# Mutating a nanobody against an ATP-cone protein

The target is an ATP-cone domain-containing protein from Clostridiaceae: MKVKKRNGKIENFEINKVANSIANASDETHEPLNMGDIDILTKDINHKLKEIGKEIIDSEEIFDTILLYLMKERFYHIAEQYRKKSEW

The starting binder is a nanobody, numbered sequentially along its chain: QVQLQESGGGLVQAGGSLRLSCAASGYDFKKNPVGWYRQAPGKEREFVAAISYYGITDYADSVKGRFTISRDNAKNTVYLQMNSLKPEDTAVYYCAADGPGSGKVYFYWGQGTQVTVSS

This is the structural model for those sequences.
């Protein structure tokens, strides 16, 4: 699976970038996630992205999916920090 | 001021169907996810379903295959189609929307709509 960035550049999808995006937002809060929580979120997000079934996925869809799962799990404070970042 | 208004709840027999609606006023959902949660008496509020702006959905395992979430961005409205209802689906259903926070709340909640499923 590959990622189409906002500038049109196409890159390989790297699941560690999902985990890093969550960890970066989490570390900006007073109540950061432990690595177990990040691993579970990352696994679930990876599964959902693969269910989409696109060979090239827009970076906005990845951003959108990460935000969905942060809100699903009620990590509101992390979702707020994540929304401020444009890592995708 | 943001208001979310749920509608479509009621009393239904097991195996029946209901369609819930959530309309926002004073707030445009824009590119934010919207979800449905429910709370049965004596239990904690639990996730039911959510939908992103691009139409990415997720469901609680207990409702997969029976419930369908959808959104109409032009109408600023989200729906929950509930089929094959069971007594354990009895709860108050809340619409919740994510949005840029400017205070204590990053979620906007409706007041809830009661769904009662009799056997």
């Amino acid at each position: 699976m590959k990622v189409k960035k906002r500038n049109g550049k196409i890159e390989n999808f790297e699941i560690n970038k999902v985990a890093n995006s969550i960890a970066n937002a989490s570390d900006e809060t007073h109540e950061p996630l432990n690595m177990g929580d990040i691993d579970i979120l990352t696994k679930d997000i990876n599964h959902k992205l693969k269910e989409i079934g696109k060979e090239i996925i827009d970076s906005e869809e990845i951003f959108d999916t990460i935000l969905l799962y942060l809100m699903k799990e009620r990590f509101y404070h992390i979702a707020e920090q994540y929304r401020k970042k444009s890592e995708w | 001021q943001v208001q979310l208004q749920e509608s479509g709840g009621g009393l239904v027999q097991a195996g029946g169907s209901l369609r819930l609606s959530c309309a926002a006023s004073g707030y445009d959902f824009k590119k934010n996810p919207v979800g449905w949660y429910r709370q049965a008496p004596g239990k904690e509020r639990e996730f039911v379903a959510a939908i992103s702006y691009y139409g990415i959905t997720d469901y609680a395992d207990s409702v997969k295959g029976r419930f369908t979430i959808s959104r109409d961005n032009a109408k600023n409205t989200v729906y929950l189609q509930m089929n094959s209802l069971k007594p354990e689906d009895t709860a108050v259903y809340y619409c919740a929307a994510d949005g840029p926070g400017s205070g204590k709340v990053y979620f906007y909640w409706g007041q809830g709509t009661q769904v009662t499923v009799s056997s």

Every structure and binding effect described here is a computational prediction, not a measurement.

## 1. Design I51Y

What consequence does I51Y have for binding to the target? Predicted binding becomes weaker than in the baseline, meaning the best design so far, here the starting nanobody.

In the binder's CDR2 loop, isoleucine and tyrosine alike only graze target L68. Meanwhile, binder P33 loses its packing against L68, and binder I56 against target K48. The larger ring probably disturbs its neighbours while adding nothing itself.

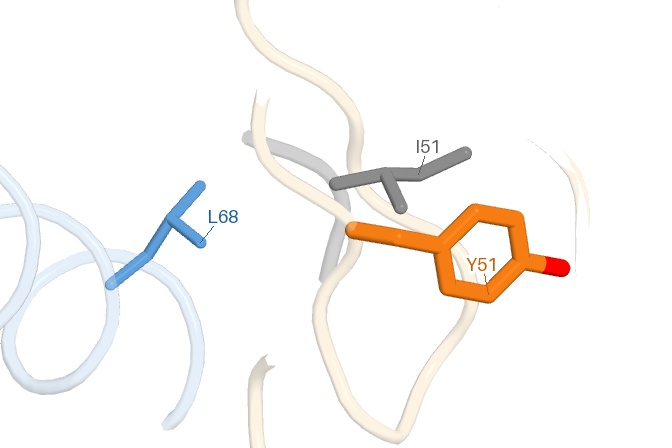
I51Y beside target L68, with the old side chain gray, the new one orange and target residues blue. Throughout, dashed lines are the polar contacts of just the one model drawn; the discussion ignores those that don't recur across predictions.

## 2. Design D58A

Does D58A improve complementarity at the interface? No, predicted binding is about the same, so the baseline stands.

Binder D58, in CDR2, lies against target Y69 and K72 and forms a salt bridge with the lysine. Alanine hardly reaches either. Other contacts shift in both directions, and the gains, including a salt bridge from binder E44 to target R74, may offset the losses.

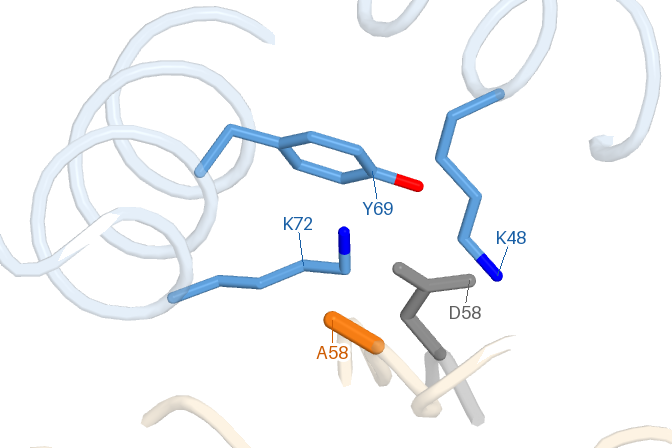
D58A with target K48, Y69 and K72.

## 3. Design I56F

Suppose I56F is present. Does the nanobody become a poorer binder? Yes, it is predicted to be poorer.

In the baseline, I56 of CDR2 rests against target K48 and I52. The phenylalanine variant cannot be placed reliably on the target, so its contacts offer no explanation. The ring may simply be too bulky for this site.

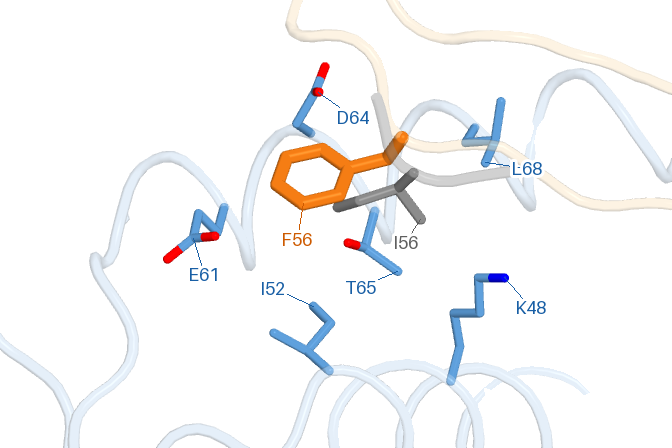
I56F among target K48, I52, E61, D64, T65 and L68.

## 4. Design I56N

Is binding preserved in the I56N variant? Yes, computed binding is essentially preserved, though the baseline keeps isoleucine.

Asparagine stays against target I52, gives up the packing with target K48 and hydrogen-bonds to target E61, which binder Y54 now also touches. A neutral polar group can apparently trade some packing for a hydrogen bond here at little cost.

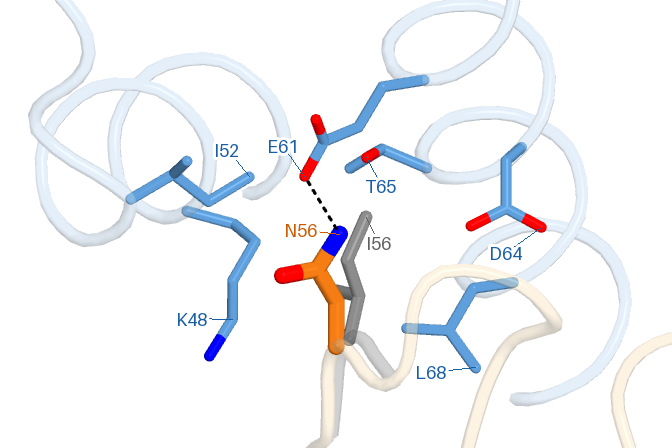
I56N with nearby target residues, including K48, I52 and E61.

## 5. Design S52I

If S52I is adopted, is it worth keeping? No, predicted binding declines sharply.

The small serine in CDR2 hydrogen-bonds to target D64 while fitting against target L68. Isoleucine has no hydroxyl and needs much more room. No dependable arrangement of the complex emerges, so crowding and the loss of that bond remain inferences from chemistry.

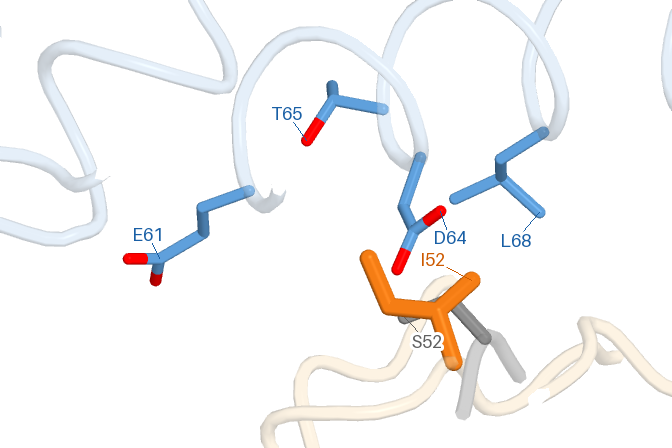
S52I near target E61, D64, T65 and L68.

## 6. Design S52V

What does S52V do to binding? Modelled binding becomes weaker.

Valine touches target D64 and L68 but cannot make serine's hydrogen bond to D64. Packing also disappears between binder Y37 and target R74, and between binder D98 and target M71. Valine is smaller than isoleucine and costs less, which suggests that both size and the hydroxyl matter.

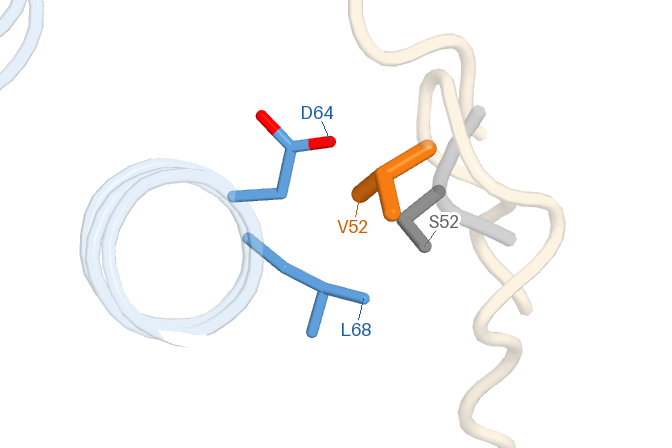
S52V beside target D64 and L68.

## 7. Design F107I

Does F107I give a better fit to the target? Yes, predicted binding improves, and this design becomes the baseline.

Binder F107, in CDR3, touches target M71 and Y76. Isoleucine retains only Y76, while binder A50 gains packing against target L68. A smaller hydrophobic side chain may let the nanobody settle more comfortably on the target's helices, though the contacts alone do not establish this.

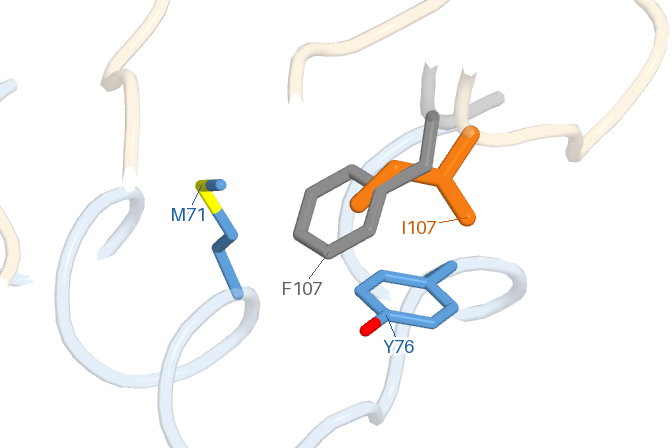
F107I with target M71 and Y76.

## 8. Design D98L

Suppose D98L is added. Is the result a poorer binder? No, it is predicted to be a better one, and the baseline becomes D98L/F107I.

The aspartate in CDR3 forms a salt bridge with target R83. Leucine gives that up and nestles against target L67, M71 and A79, while binder Y54 gains a hydrogen bond to target E60. Covering this hydrophobic patch probably repays more than the ion pair, whose charges must shed water to meet.

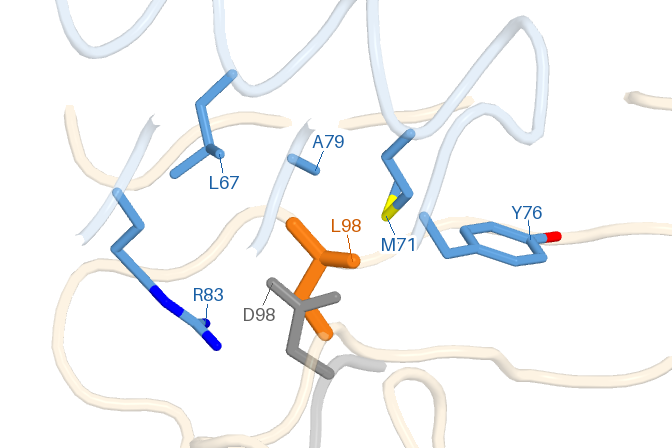
D98L among target L67, M71, Y76, A79 and R83.

## 9. Design Y54F

Does binding hold up in the Y54F variant? Yes, it is predicted to be essentially preserved, and the baseline is unchanged.

Removing the hydroxyl from this CDR2 residue removes its hydrogen bond to target E60. The ring still lies against target E60 and D64, now also meets E61, and the backbone bond to D64 survives. The hydroxyl therefore appears dispensable.

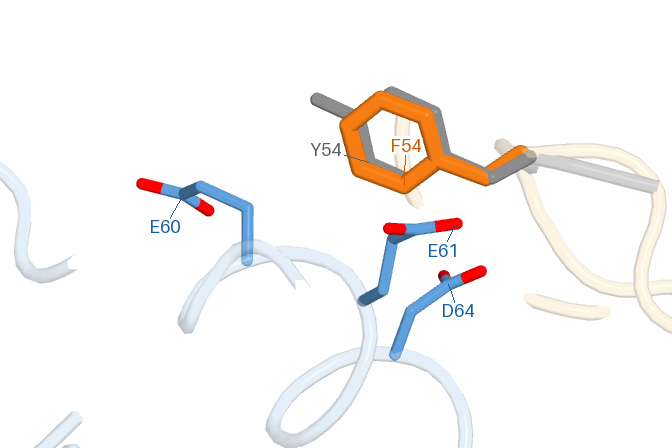
Y54F beside target E60, E61 and D64.

## 10. Design I56E

Would I56E be worth keeping for binding purposes? No, computed binding declines with it.

Glutamate keeps the contact with target I52, loses target K48 and brings a negative charge close to target E61. Binder A50 also slips off target L68. Since neutral asparagine is tolerated here, repulsion between the two carboxylates is a likely cause.

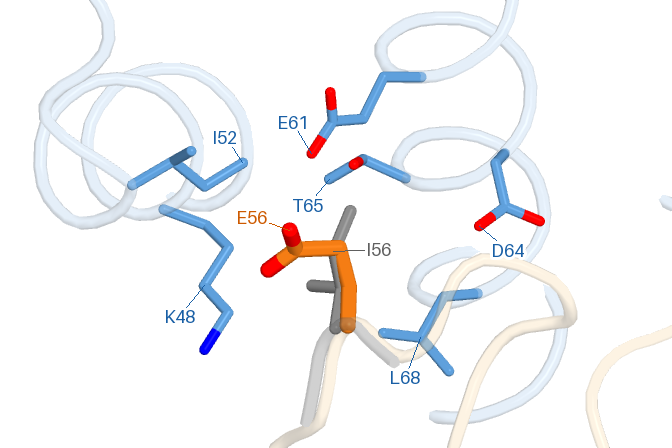
I56E with surrounding target residues, including K48, I52 and E61.

## 11. Design I56T

What consequence does I56T have for binding? Essentially none is predicted, so isoleucine stays.

Threonine holds on to target K48 but not I52. Elsewhere, binder Y37 gains a hydrogen bond to the backbone of target K72, and binder L98 reaches target Y76. Together, the variants suggest that position 56 accepts modestly sized neutral residues, polar or not.

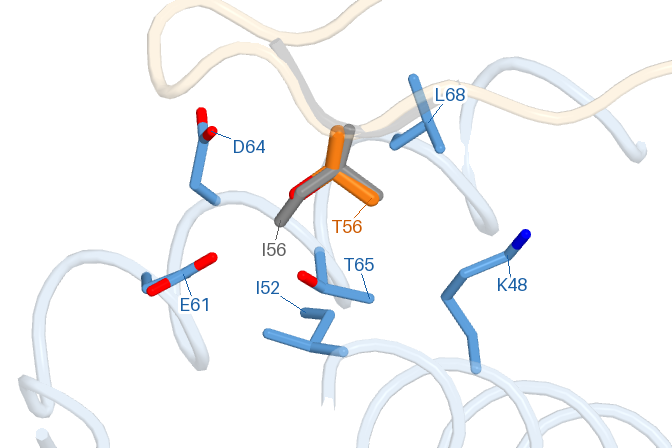
I56T near target K48, I52, E61, D64, T65 and L68.

## 12. Design V105M

Does V105M improve complementarity with the target? No, modelled binding is about unchanged, and the mutation is not carried forward.

Binder V105, in CDR3, has no consistent contact with the target. The longer methionine reaches target E80, but a nonpolar side chain presumably gains little from leaning on a charged residue.

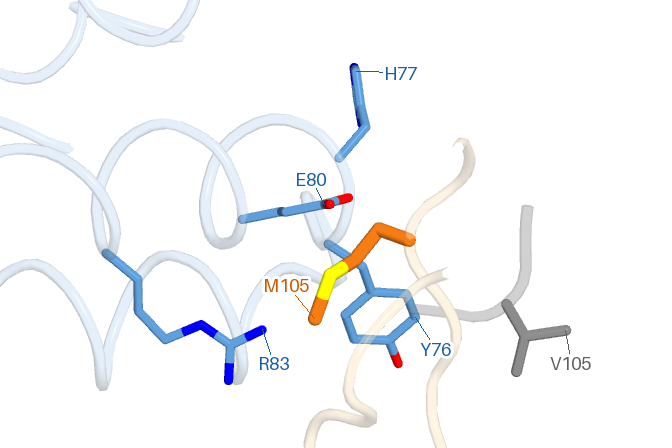
V105M, with the old binder laid onto the new pose, near target Y76, H77, E80 and R83.

## 13. Design P33V

Suppose P33V is present. Does the nanobody bind more poorly? No, it is expected to be about as good as before, and proline stays.

Both side chains at this CDR1 position touch target L67, L68 and M71. Some surrounding contacts come and go, including the loss of binder N32's hydrogen bond to target R83. Either compact nonpolar residue seems able to cover the patch.

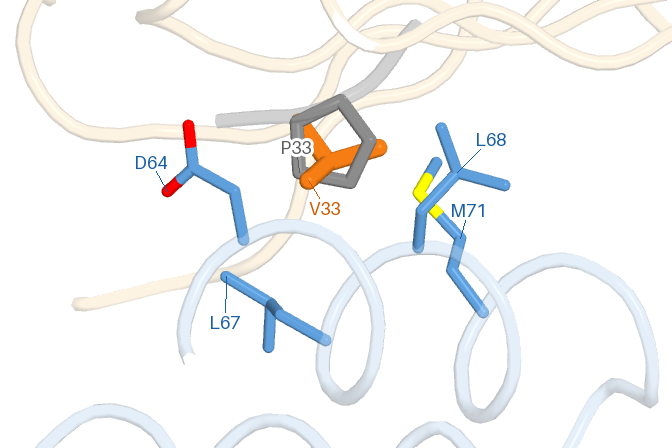
P33V with target D64, L67, L68 and M71.

## 14. Design L98H

Is binding preserved in the L98H variant? No, predicted binding is reduced.

Histidine keeps leucine's contacts with target M71 and A79, adds Y76, E80 and R83, and hydrogen-bonds to the target backbone at Y76 and E80. However, it loses target L67. As with aspartate, a polar group probably suits this hydrophobic patch less well than leucine, however many neighbours it touches.

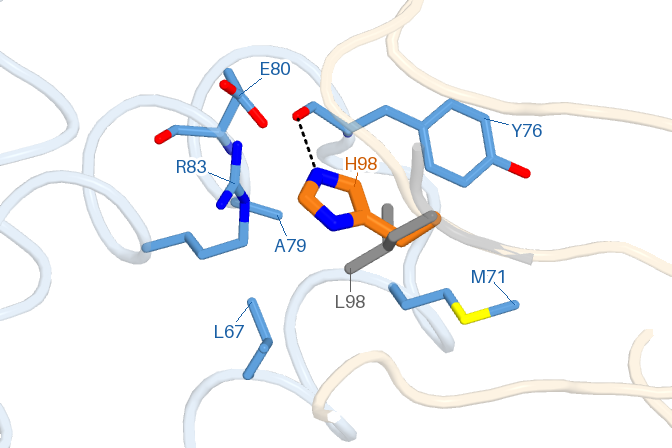
L98H among target L67, M71, Y76, A79, E80 and R83.

## 15. Design Y53T

If Y53T is adopted, does it earn its place? No, modelled binding declines.

Binder Y53, in CDR2, bonds to target D64 through its backbone. Threonine retains that bond and adds one from its side chain, while binder D58 loses packing against target Y69. These contacts do not clearly explain the decline; the tyrosine might help shape the loop.

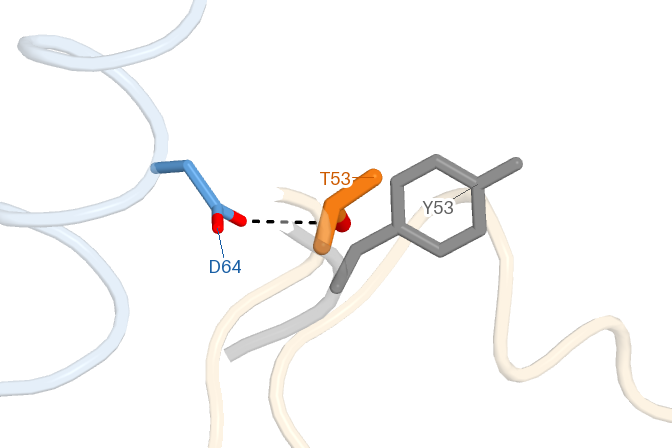
Y53T beside target D64.

## 16. Design S52D

How does S52D affect binding to the target? Binding is predicted to become weaker.

Serine's hydrogen bond to target D64 gives way to a close approach of like charges, and its packing against target L68 is lost. Binder Y54 also loses its backbone bond to D64. Aspartate, valine and isoleucine all lack serine's small hydrogen-bond donor, which may be their shared problem.

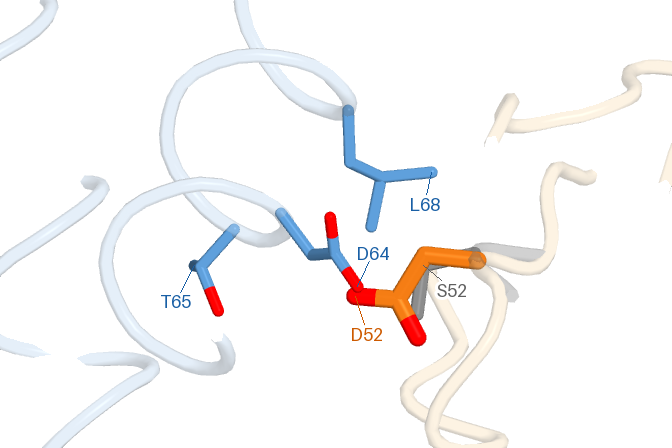
S52D with target D64, T65 and L68.

## 17. Design D58W

Does D58W make the two surfaces fit better? No, computed binding worsens.

Tryptophan spreads across target K48, L68, Y69 and K72, but gives up the baseline aspartate's hydrogen bond to Y69 and salt bridge with K72. Alanine also lacks those bonds and is tolerated in the starting nanobody, so the ring's bulk is the more plausible cause.

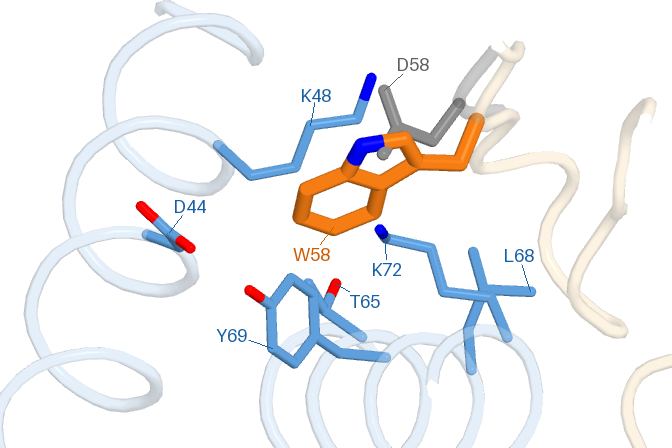
D58W among target D44, K48, T65, L68, Y69 and K72.

## 18. Design A50F

Suppose A50F is introduced. Is this a poorer binder? Yes, the prediction is for a poorer one.

Binder A50, in CDR2, sits against target L68. Phenylalanine also reaches target M71, and several other contacts form, though binder D58 loses its packing with target Y69. The contacts give no clear reason, but a large ring may strain a spot that a methyl group already fills.

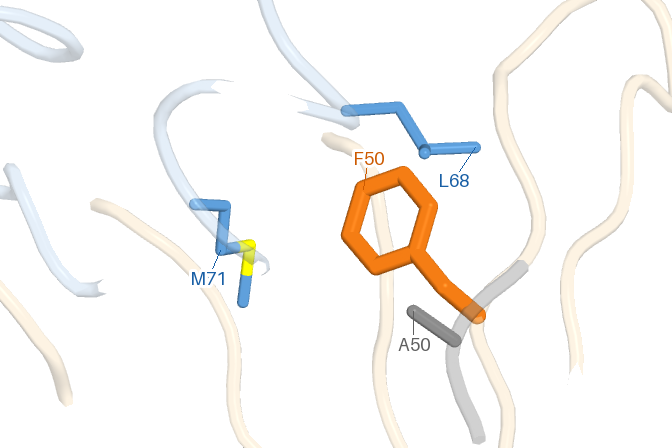
A50F beside target L68 and M71.

## 19. Design G99I

Is binding maintained with G99I? No, it is predicted to be reduced.

The backbone of G99, in CDR3, hydrogen-bonds to target R83, whereas isoleucine makes no lasting target contact. Despite some gains elsewhere, binder Y54 loses its backbone bond to target D64, and binder D58 and Y106 lose packing with target Y69 and Y76, respectively. Glycine may permit a loop shape that a branched residue resists.

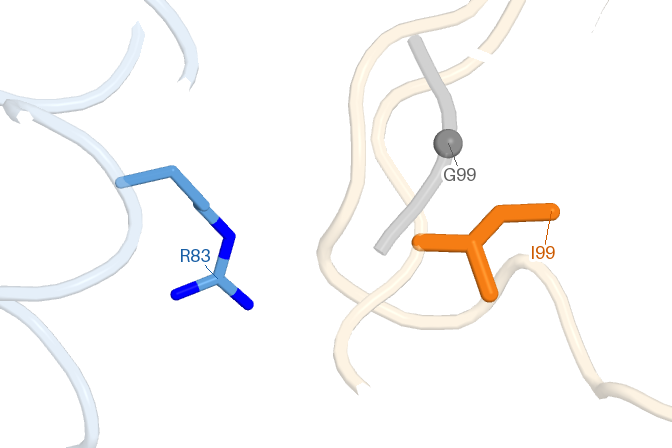
G99I beside target R83.

## What this target wants from a binder

The best design overall is D98L/F107I, with predicted binding far better than the starting nanobody's and an interface modelled with moderate confidence: QVQLQESGGGLVQAGGSLRLSCAASGYDFKKNPVGWYRQAPGKEREFVAAISYYGITDYADSVKGRFTISRDNAKNTVYLQMNSLKPEDTAVYYCAALGPGSGKVYIYWGQGTQVTVSS

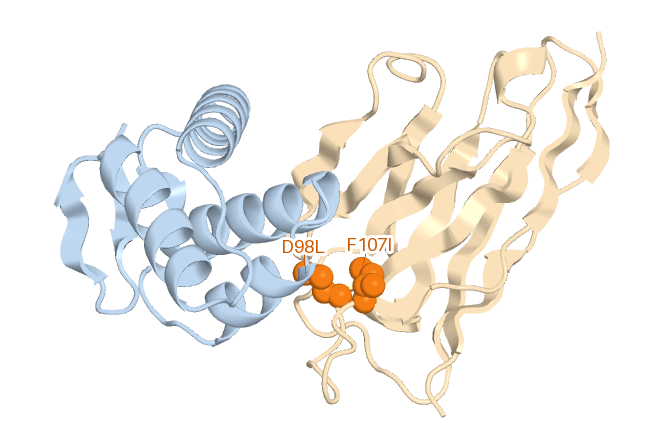
The whole final complex, with the target pale blue, the binder pale orange and the D98L/F107I side chains as orange spheres.

The predictions favor medium-sized aliphatic side chains in CDR3: leucine at binder position 98, against target L67, M71 and A79, and isoleucine at 107, against target Y76. A compact nonpolar residue at binder position 33, proline or valine, covers target L67, L68 and M71. Framework residues Y37, R45 and F47 meet target M71, R74 and K72, respectively, but their importance is untested.

In CDR2, the predictions favor serine at 52, donating a hydrogen bond to target D64, along with alanine at 50 and tyrosine at 53. Binder position 54 accepts tyrosine or phenylalanine, 56 accepts isoleucine, asparagine or threonine, and 58 accepts aspartate or, in the starting nanobody, alanine.

They disfavor large rings at binder positions 50, 51, 56 and 58, negative charges beside target E61 or D64, aspartate or histidine at binder position 98, and isoleucine in place of binder G99. On this surface, predicted binding follows a match in size and polarity more closely than it follows added contacts.